# Reading a nanobody interface on EpsQ, substitution by substitution

The surface that this nanobody covered in the models was built from a short helix, the strand and loops that follow it, and one face of a second helix. It offered hydrophobic side chains and exposed backbone groups, with polar and charged residues around the rim. The target was EpsQ from Bacillota, possibly a single domain of the protein. All structures and binding effects described here were computed, and none was measured.

Target sequence: MIKKICAGIVTYNPDILRLKKNISNIANQVKTIIIFDNGSENINNIIELISCYSNVYILNNPENKGIAYALNKIFEWGKKNNFEWVLTLDQDSVAPLNLIKYLSEFISEKNAIVAPNILYKDNEQYKEIHDHDYEYVSWAITSASLTQLKAWEEIGGFDEYLFIDKVDYDFCVRLRCKGYFLVRTYKVTLDHELGNLNCIRLFGKTIYVTHHSPQRKYYMVRNSIYLKKKLGSGTPARDVIKLIAKTLLFEKKKMLNFSFIYRGIVDGAKS

Starting nanobody (VHH): QVQLVESGGGLVQPGRSLRLSCAASGYDISKYTMAWYRQAPGKQRELVASIDIDDDTEYADSVKGRFTISRDNGKNTVYLQMNSLKPEDTAVYYCNVLTAKYWGQGTQVTVSS

A model of the two together, with the target as the first chain:
Amino acid sequence: MIKKICAGIVTYNPDILRLKKNISNIANQVKTIIIFDNGSENINNIIELISCYSNVYILNNPENKGIAYALNKIFEWGKKNNFEWVLTLDQDSVAPLNLIKYLSEFISEKNAIVAPNILYKDNEQYKEIHDHDYEYVSWAITSASLTQLKAWEEIGGFDEYLFIDKVDYDFCVRLRCKGYFLVRTYKVTLDHELGNLNCIRLFGKTIYVTHHSPQRKYYMVRNSIYLKKKLGSGTPARDVIKLIAKTLLFEKKKMLNFSFIYRGIVDGAKS
Amino acid sequence: QVQLVESGGGLVQPGRSLRLSCAASGYDISKYTMAWYRQAPGKQRELVASIDIDDDTEYADSVKGRFTISRDNGKNTVYLQMNSLKPEDTAVYYCNVLTAKYWGQGTQVTVSS
């Protein structure tokens, strides 16, 4: 079983101490770890780090080509080297020591993705009590998820036009359209941090606001419009209106952000 | 501590061949994409050839068909076979892990009538 599982980590300017802990926790759970470095400035520290492990290898690219490209390179490597499953990890998530043990309980030809429970440390309202060991889900993030290589190949991999944002959503929709199941197990939990999460009180309610760069907003808009045309699903008009409203209410550089949103609308309509 | 020592440079006539060697110590080259770079006087250092962990190779257009990168993981050594040398190939040649930001002394290649 372990002989058929590799792990892939996409890196871009990682915190070396967290990356080391993540690698150390996974190195004995999988046959091989492949790192795809997406153009980090601290590449020398990454090179030194992986020299400490017998089963860690690196692929690198001089510039950042986005998450979908990096993931496809990891999966292509896994296929070429006769792996059947890829565990994907982001650079900052520290996987539990028993992760593969619990994910492997759900390995089957029908399951394209097996994911752990995710605990978001900065969001107290995300803590839930579960009365069952697993559930079938409609999508999962790629962090600490075990993905079937055959399923990845069958749908043509990750959509590299997306670059970033909605890459996992698109992938999961296409997997489910092929008849695959996505499983979340509650027997193992990944601690995960949300990005720029802020708390705002509005109309007597606490609202959590995630701030995104202008560049990220471009992709959020472009990809939402593109994916509606590609998949026939999603609500791009609602997504764009919501993003405009959040920008108007909560962003300081409103005109810069609106210019990126506008470009996203234009490029999304053209795709 | 990682060390890469280039050797095999020299003065040669146009049309001749040289084989450069790069001996690595302090880490296992089989884990990395290895590359040869060159820097001519007054010019920026440029990528010449690379070989990845699966031995897939890439070359700069100026050297395709003339240069061959290879490695021997058992000797922890990377090679650059340079055939049909031209005066334009005159440079200091360096080997490194692709995109790494430290450099050895390199080895001088001079192609001159």

Residues are numbered sequentially along each chain, without an antibody numbering scheme. The nanobody's CDR1 lay between the target's Ile47 helix and Tyr57 strand, CDR2 reached toward Trp77 and Lys80, and CDR3 ran from Asn44 across to Pro62. Each variant was made from the current lead, initially the starting design, and compared with it.

## Y32R/I53A

Relative to the current lead, Y32R/I53A was predicted to bind far worse. No reliable complex emerged, so only the old contacts could be read. In CDR1, Tyr32 had rested against the target's Ile47, Ile50 and Ile58 while hydrogen bonding to the Ile47 backbone. In CDR2, Ile53 had nestled against the target's Tyr57, Leu59 and Trp77.

Arginine would bring charge to the first hydrophobic patch, and alanine would leave the second underfilled. Either could have been damaging, and this variant could not separate them.

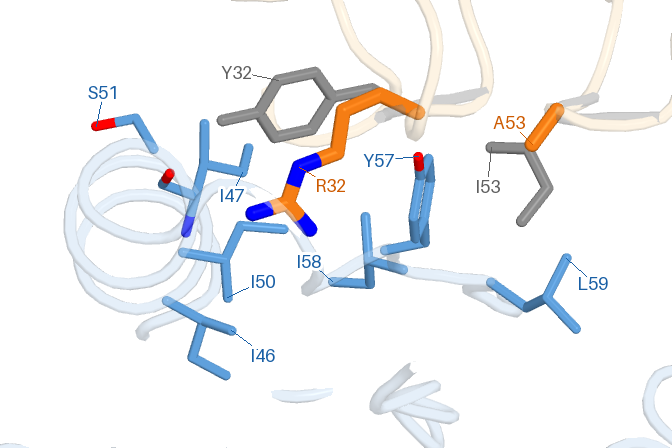
Y32R/I53A overlaid on the lead's pose near target Ile47, Ile50, Tyr57 and Leu59, with old side chains gray, new ones orange and target residues blue. In every panel, a dashed line is a polar contact in that particular model; the description keeps to bonds found in a majority of the models.

## K31F/K101D

For K31F/K101D, the predicted call was a large reduction in binding, again without a trustworthy pose. Lys31 of CDR1 had hydrogen bonded to the target backbone at Tyr53, Ser54 and Val56, lain along Tyr57, and paired its own backbone with that of Ile58. Lys101 of CDR3 had touched the target's Ile43 and made a backbone hydrogen bond to Asn44.

Phenylalanine has no side-chain donor to replace the lysine amine, while aspartate shortened the side chain at 101 and reversed its charge. The pair alone did not show how to divide the loss.

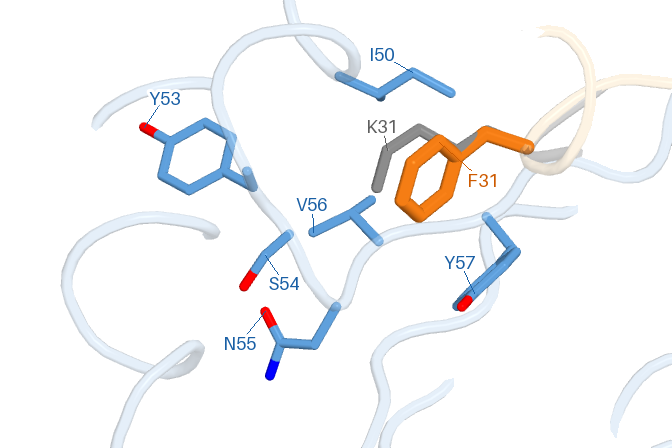
K31F overlaid on the lead's pose, beside target Tyr53, Ser54, Val56 and Tyr57.

## Y32F/D54Y

With Y32F/D54Y, the models suggested, the target would be held more weakly. Phe32 kept the packing against the target's isoleucines but, lacking a hydroxyl, lost the hydrogen bond to the Ile47 backbone. In CDR2, Asp54 had formed a hydrogen bond with the target's Trp77 and a salt bridge with Lys80. Tyr54 instead leaned on Leu59, Trp77 and Lys80 and hydrogen bonded to the Trp77 backbone.

The binder's Lys31 also gave up its bond to Val56 while gaining contact with Ser54. The added aromatic packing apparently did not make up for these changes, though neither substitution could be blamed individually.

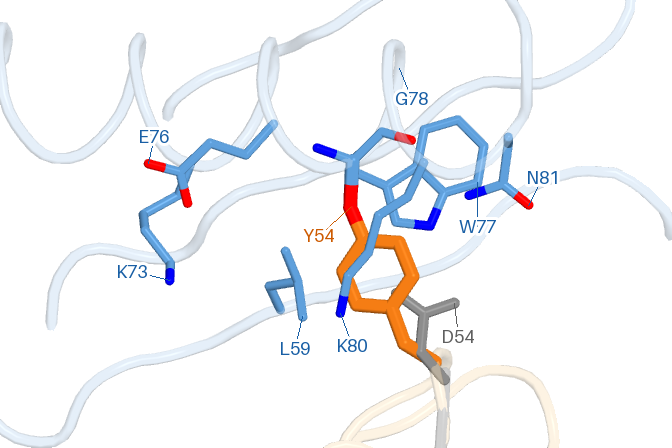
D54Y with target Leu59, Trp77 and Lys80.

## A100K

The A100K variant gave a predicted loss of affinity. Ala100, in CDR3, had only grazed the target's Ile43, Asn44 and Ile47. Lysine made fuller contact with Asn44 and Ile47, but the binder's neighboring Lys101 lost its packing on Ile43. I inferred that the long side chain crowded the loop where it met the helix.

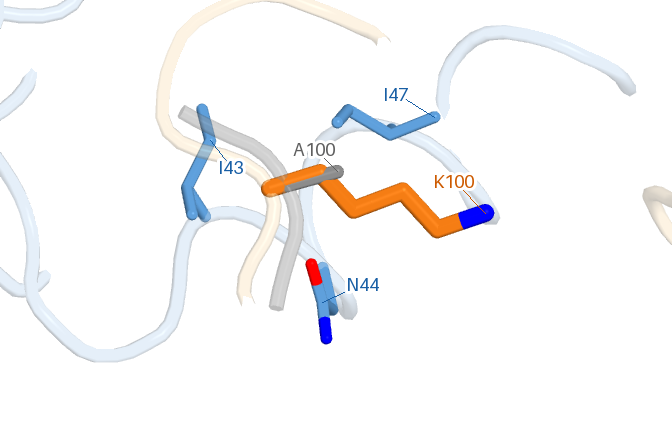
A100K facing target Ile43, Asn44 and Ile47.

## A100Q

A100Q, in turn, was predicted to hurt binding. Glutamine replaced the alanine's glancing contacts with packing on the target's Asn44 and Ile47, and Lys101 again came away from Ile43. Since a neutral side chain reproduced the pattern seen with lysine, size seemed a better explanation than charge.

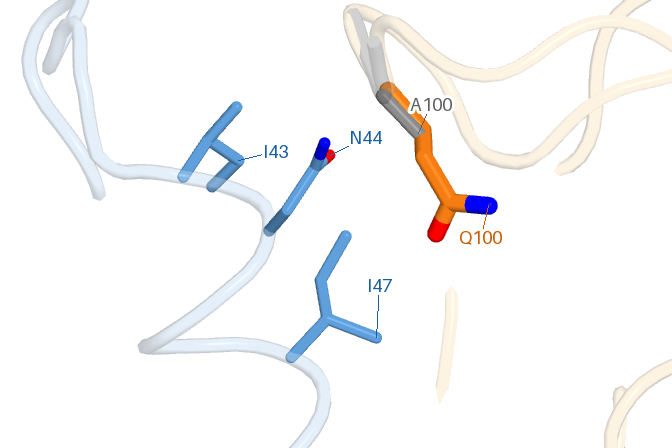
A100Q beside target Ile43, Asn44 and Ile47.

## K31D

The computed consequence of K31D for complex formation was a large loss. The variant could not be placed reliably on the target. Lys31 had reached the backbone of the target's Tyr53, Ser54 and Val56, where carbonyl oxygens would welcome a positively charged donor. Aspartate is shorter, negative and ordinarily unable to donate from its side chain, which probably made it a poor partner for that turn.

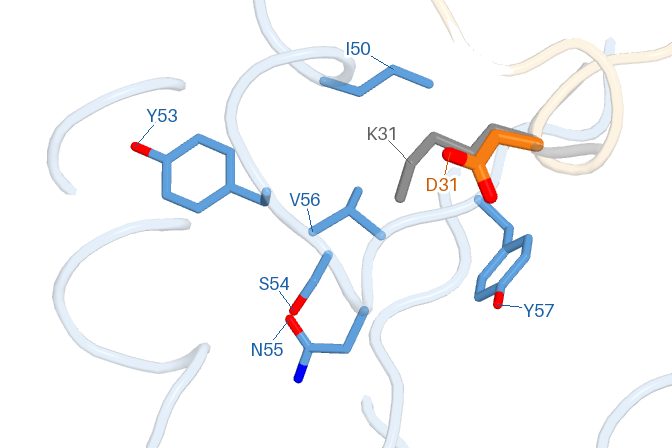
K31D overlaid on the lead's pose, near target Tyr53, Ser54, Val56 and Tyr57.

## T33S

Compared with the current lead, T33S was expected to bind about the same. Thr33 of CDR1 had sat at the edge of contact with the target's Ile58 and Asn60, and serine stayed similarly loose, also brushing Leu59. The threonine methyl seemed to contribute little, and the lead kept Thr33.

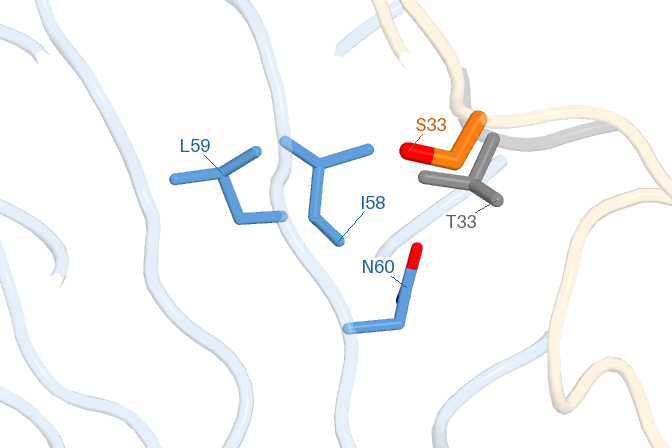
T33S alongside target Ile58, Leu59 and Asn60.

## D56P

The prediction for D56P was sharply reduced binding. Asp56 of CDR2 had formed a salt bridge with the target's Lys80, and the proline variant yielded no dependable pose. Proline removes the charge, but it also removes the backbone amide hydrogen and restricts the chain's geometry. A distorted CDR2 was therefore as plausible a cause as the missing ion pair.

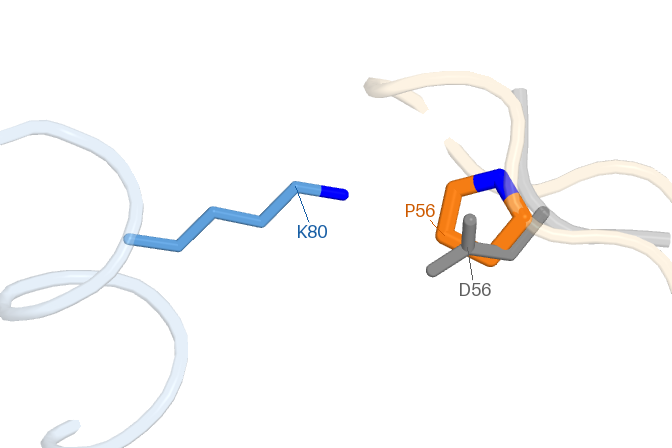
D56P and the target's Lys80.

## Y102S

Had Y102S been adopted, the target would have been held about equally tightly, according to the models. Tyr102, at the end of CDR3, had packed against the target's Asn44, which serine scarcely reached. That rim contact appeared dispensable in this background, but removing it brought no advantage, so the tyrosine stayed.

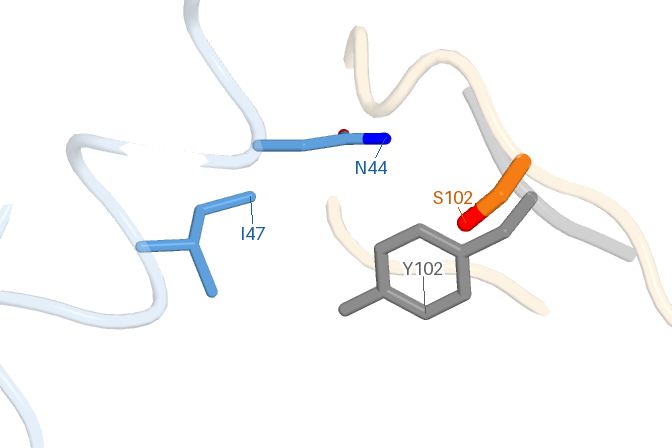
Y102S near target Asn44 and Ile47.

## A100L

A100L produced a large predicted drop in affinity. Where alanine had lightly touched the target's Ile43, Asn44 and Ile47, leucine left no credible bound arrangement. The nearby isoleucines might have looked inviting for a hydrophobic residue, but the result fitted the crowding inferred from lysine and glutamine. Leucine, branching close to the backbone, may have been harder still to accommodate.

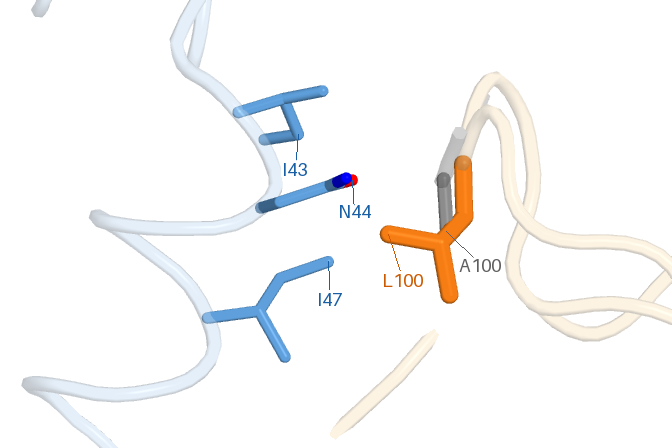
A100L with target Ile43, Asn44 and Ile47.

## K31F

Taken alone, K31F was predicted to hurt binding badly. The complex again could not be modelled with confidence, so this substitution was sufficient for a loss like that of K31F/K101D, leaving the effect of K101D unknown. A ring might in principle pack against the target's Tyr57, but it could not supply the lysine's hydrogen bonds to the preceding turn. Together with K31D, this pointed to a need for a long, flexible donor.

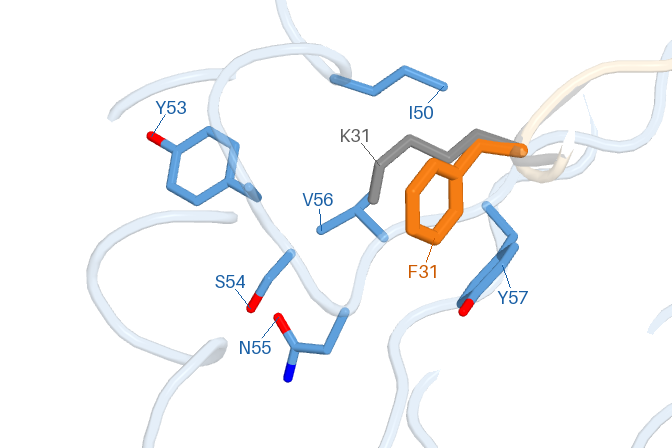
K31F overlaid on the lead's pose, with target Ile50 and the stretch from Tyr53 to Tyr57.

## I53V/D54Y

For I53V/D54Y, the modelled effect on complex formation was a loss. Valine, one carbon smaller than isoleucine, kept the target's Tyr57 and Trp77 but no longer reached Leu59. Tyr54 packed on Trp77 and Lys80 without the aspartate's hydrogen bond or salt bridge.

The binder's Lys31 shifted as well, exchanging its backbone partners at Ser54 and Val56 for a hydrogen bond and packing at Ile50. Both variants containing Tyr54 had now disturbed Lys31 and fared worse. That cast suspicion on the ring, although each had carried another substitution.

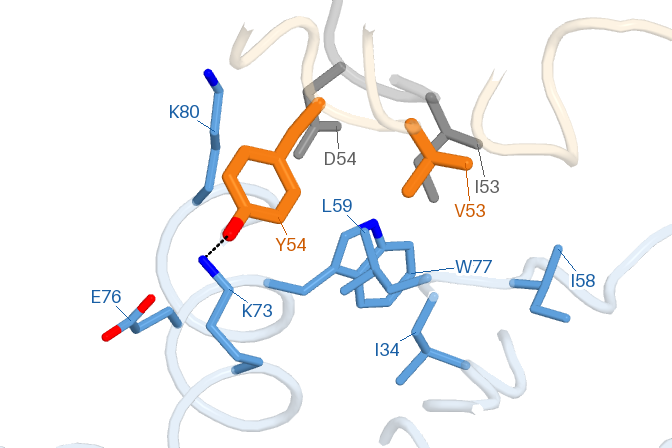
I53V/D54Y among target Ile58, Leu59, Trp77 and Lys80.

## Y32R

Against the current lead, Y32R alone was predicted to bind far worse. No convincing pose remained once the tyrosine's packing on the target's Ile47, Ile50 and Ile58 and its backbone hydrogen bond were at stake. Arginine can donate hydrogen bonds, but its charged tip probably suited this hydrophobic patch poorly. The phenylalanine variant, which retained a ring, had at least stayed docked. Y32R was thus enough to account for the Y32R/I53A result, and I53A remained unjudged.

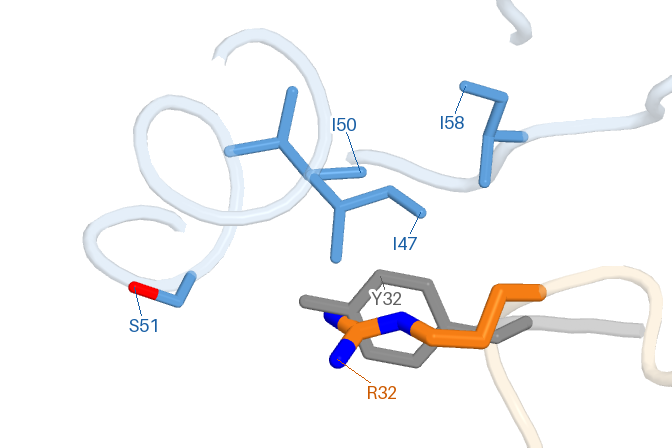
Y32R facing target Ile47, Ile50, Ser51 and Ile58.

## S30T

The predicted call for S30T was essentially no change in binding. Serine and threonine at this CDR1 position both just skimmed the target's Tyr57. The added methyl apparently found nothing useful to do, and the starting design remained the lead.

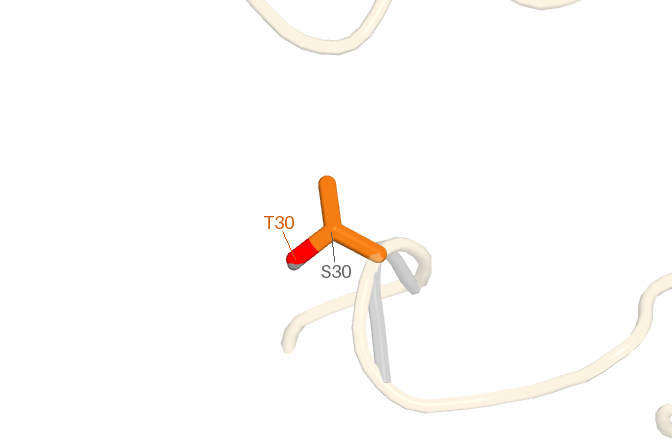
S30T, with no target residue close enough to be drawn.

## L98Y

With L98Y in place, the target was expected to be held more tightly. Leu98 of CDR3 had packed on the target's Asn60 and made a backbone hydrogen bond to it. Tyrosine preserved both interactions and extended the packing to Pro62. Aromatic rings often sit well against proline, which offered a reasonable explanation for the gain. This variant became the current lead.

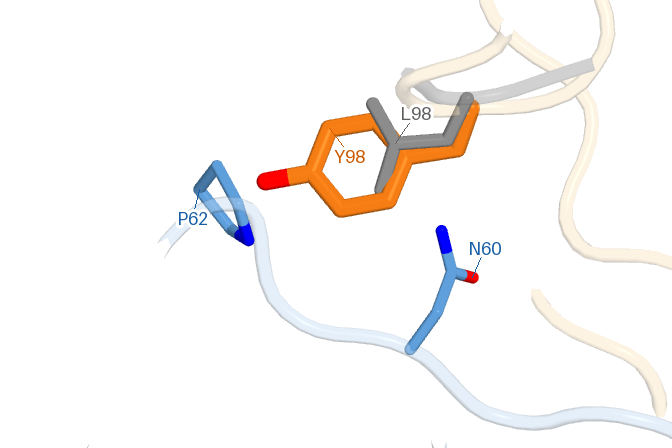
L98Y beside target Asn60 and Pro62.

## D54M/T99L

D54M/T99L, built on the L98Y lead, gave a predicted gain in affinity. Met54 surrendered the aspartate's salt bridge and its hydrogen bond to the target's Trp77. It packed against Leu59, Trp77 and Lys80 and made a backbone hydrogen bond to Lys80. In CDR3, Leu99 lost the threonine's hydrogen bond to Asn60, kept Pro62 and added packing on Asn61. The binder's Lys101 lost a contact with the target's Glu41.

Both substitutions traded polar interactions for nonpolar packing, and neither could take the credit alone. The salt bridge at 54 was evidently not essential, and flexible methionine may have fitted beside Trp77 more easily than tyrosine had. Both were carried into the new lead.

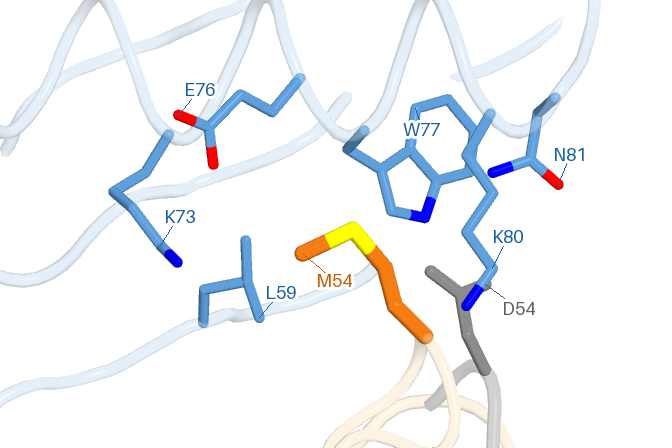
D54M with target Leu59, Trp77 and Lys80.

## A100S

A100S, added to L98Y/D54M/T99L, was predicted to help binding. Serine, like alanine, made only marginal contact with the target's Asn44 and Ile47, so its own contacts did not explain the gain. The changes lay elsewhere in the binder: Lys31 packed on the target's Ile50, Tyr32 gained a hydrogen bond to the Ser51 backbone, and Lys101 packed on Asn44.

A small polar residue may have let the loops settle without the crowding attributed to larger side chains, though those had been tried in the starting background. The substitution was kept.

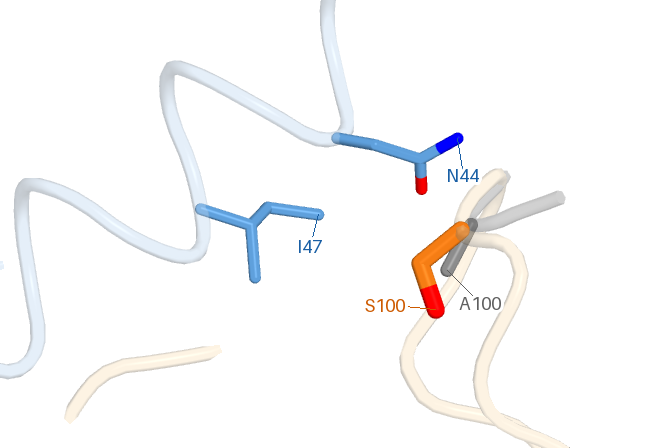
A100S near target Asn44 and Ile47.

## The resulting design

The best design overall was D54M/L98Y/T99L/A100S, with a confidently modelled interface and far better predicted binding than the starting nanobody.

Final sequence: QVQLVESGGGLVQPGRSLRLSCAASGYDISKYTMAWYRQAPGKQRELVASIDIMDDTEYADSVKGRFTISRDNGKNTVYLQMNSLKPEDTAVYYCNVYLSKYWGQGTQVTVSS

In this model, the binder's Tyr27 rested on the target's Ile47 and Ser51, and Val97 on Ile47. Lys101 formed a salt bridge with the target's Glu48, to which Tyr102 also hydrogen bonded. Tyr98 retained its backbone bond to Asn60, but the packing on Pro62 now came from Leu99, so the ring contact may not be the whole explanation for L98Y.

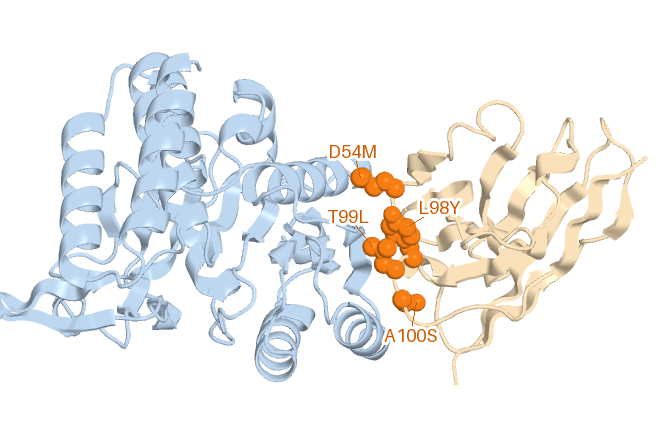
The final complex, with the target pale blue, the binder pale orange and the side chains that differ from the start as orange spheres.

## What this EpsQ surface wants from a binder

The predictions favored keeping the CDR1 anchors: a long, positive donor at binder position 31 for the target's backbone turn around Tyr53 to Val56, and tyrosine at 32 for the patch formed by Ile47, Ile50 and Ile58. In CDR2, they favored isoleucine at 53 and methionine at 54 against the target's Leu59 and Trp77, although that evidence came from paired substitutions. In CDR3, they favored tyrosine at 98 and leucine at 99 along the target's Asn60 to Pro62, with a small residue at 100, preferably serine.

The models argued against aspartate or phenylalanine at 31, arginine at 32, proline at 56, bulky residues at 100 and, less certainly, tyrosine at 54. Binder positions 30, 33 and 102 tolerated the substitutions tried, with no predicted benefit.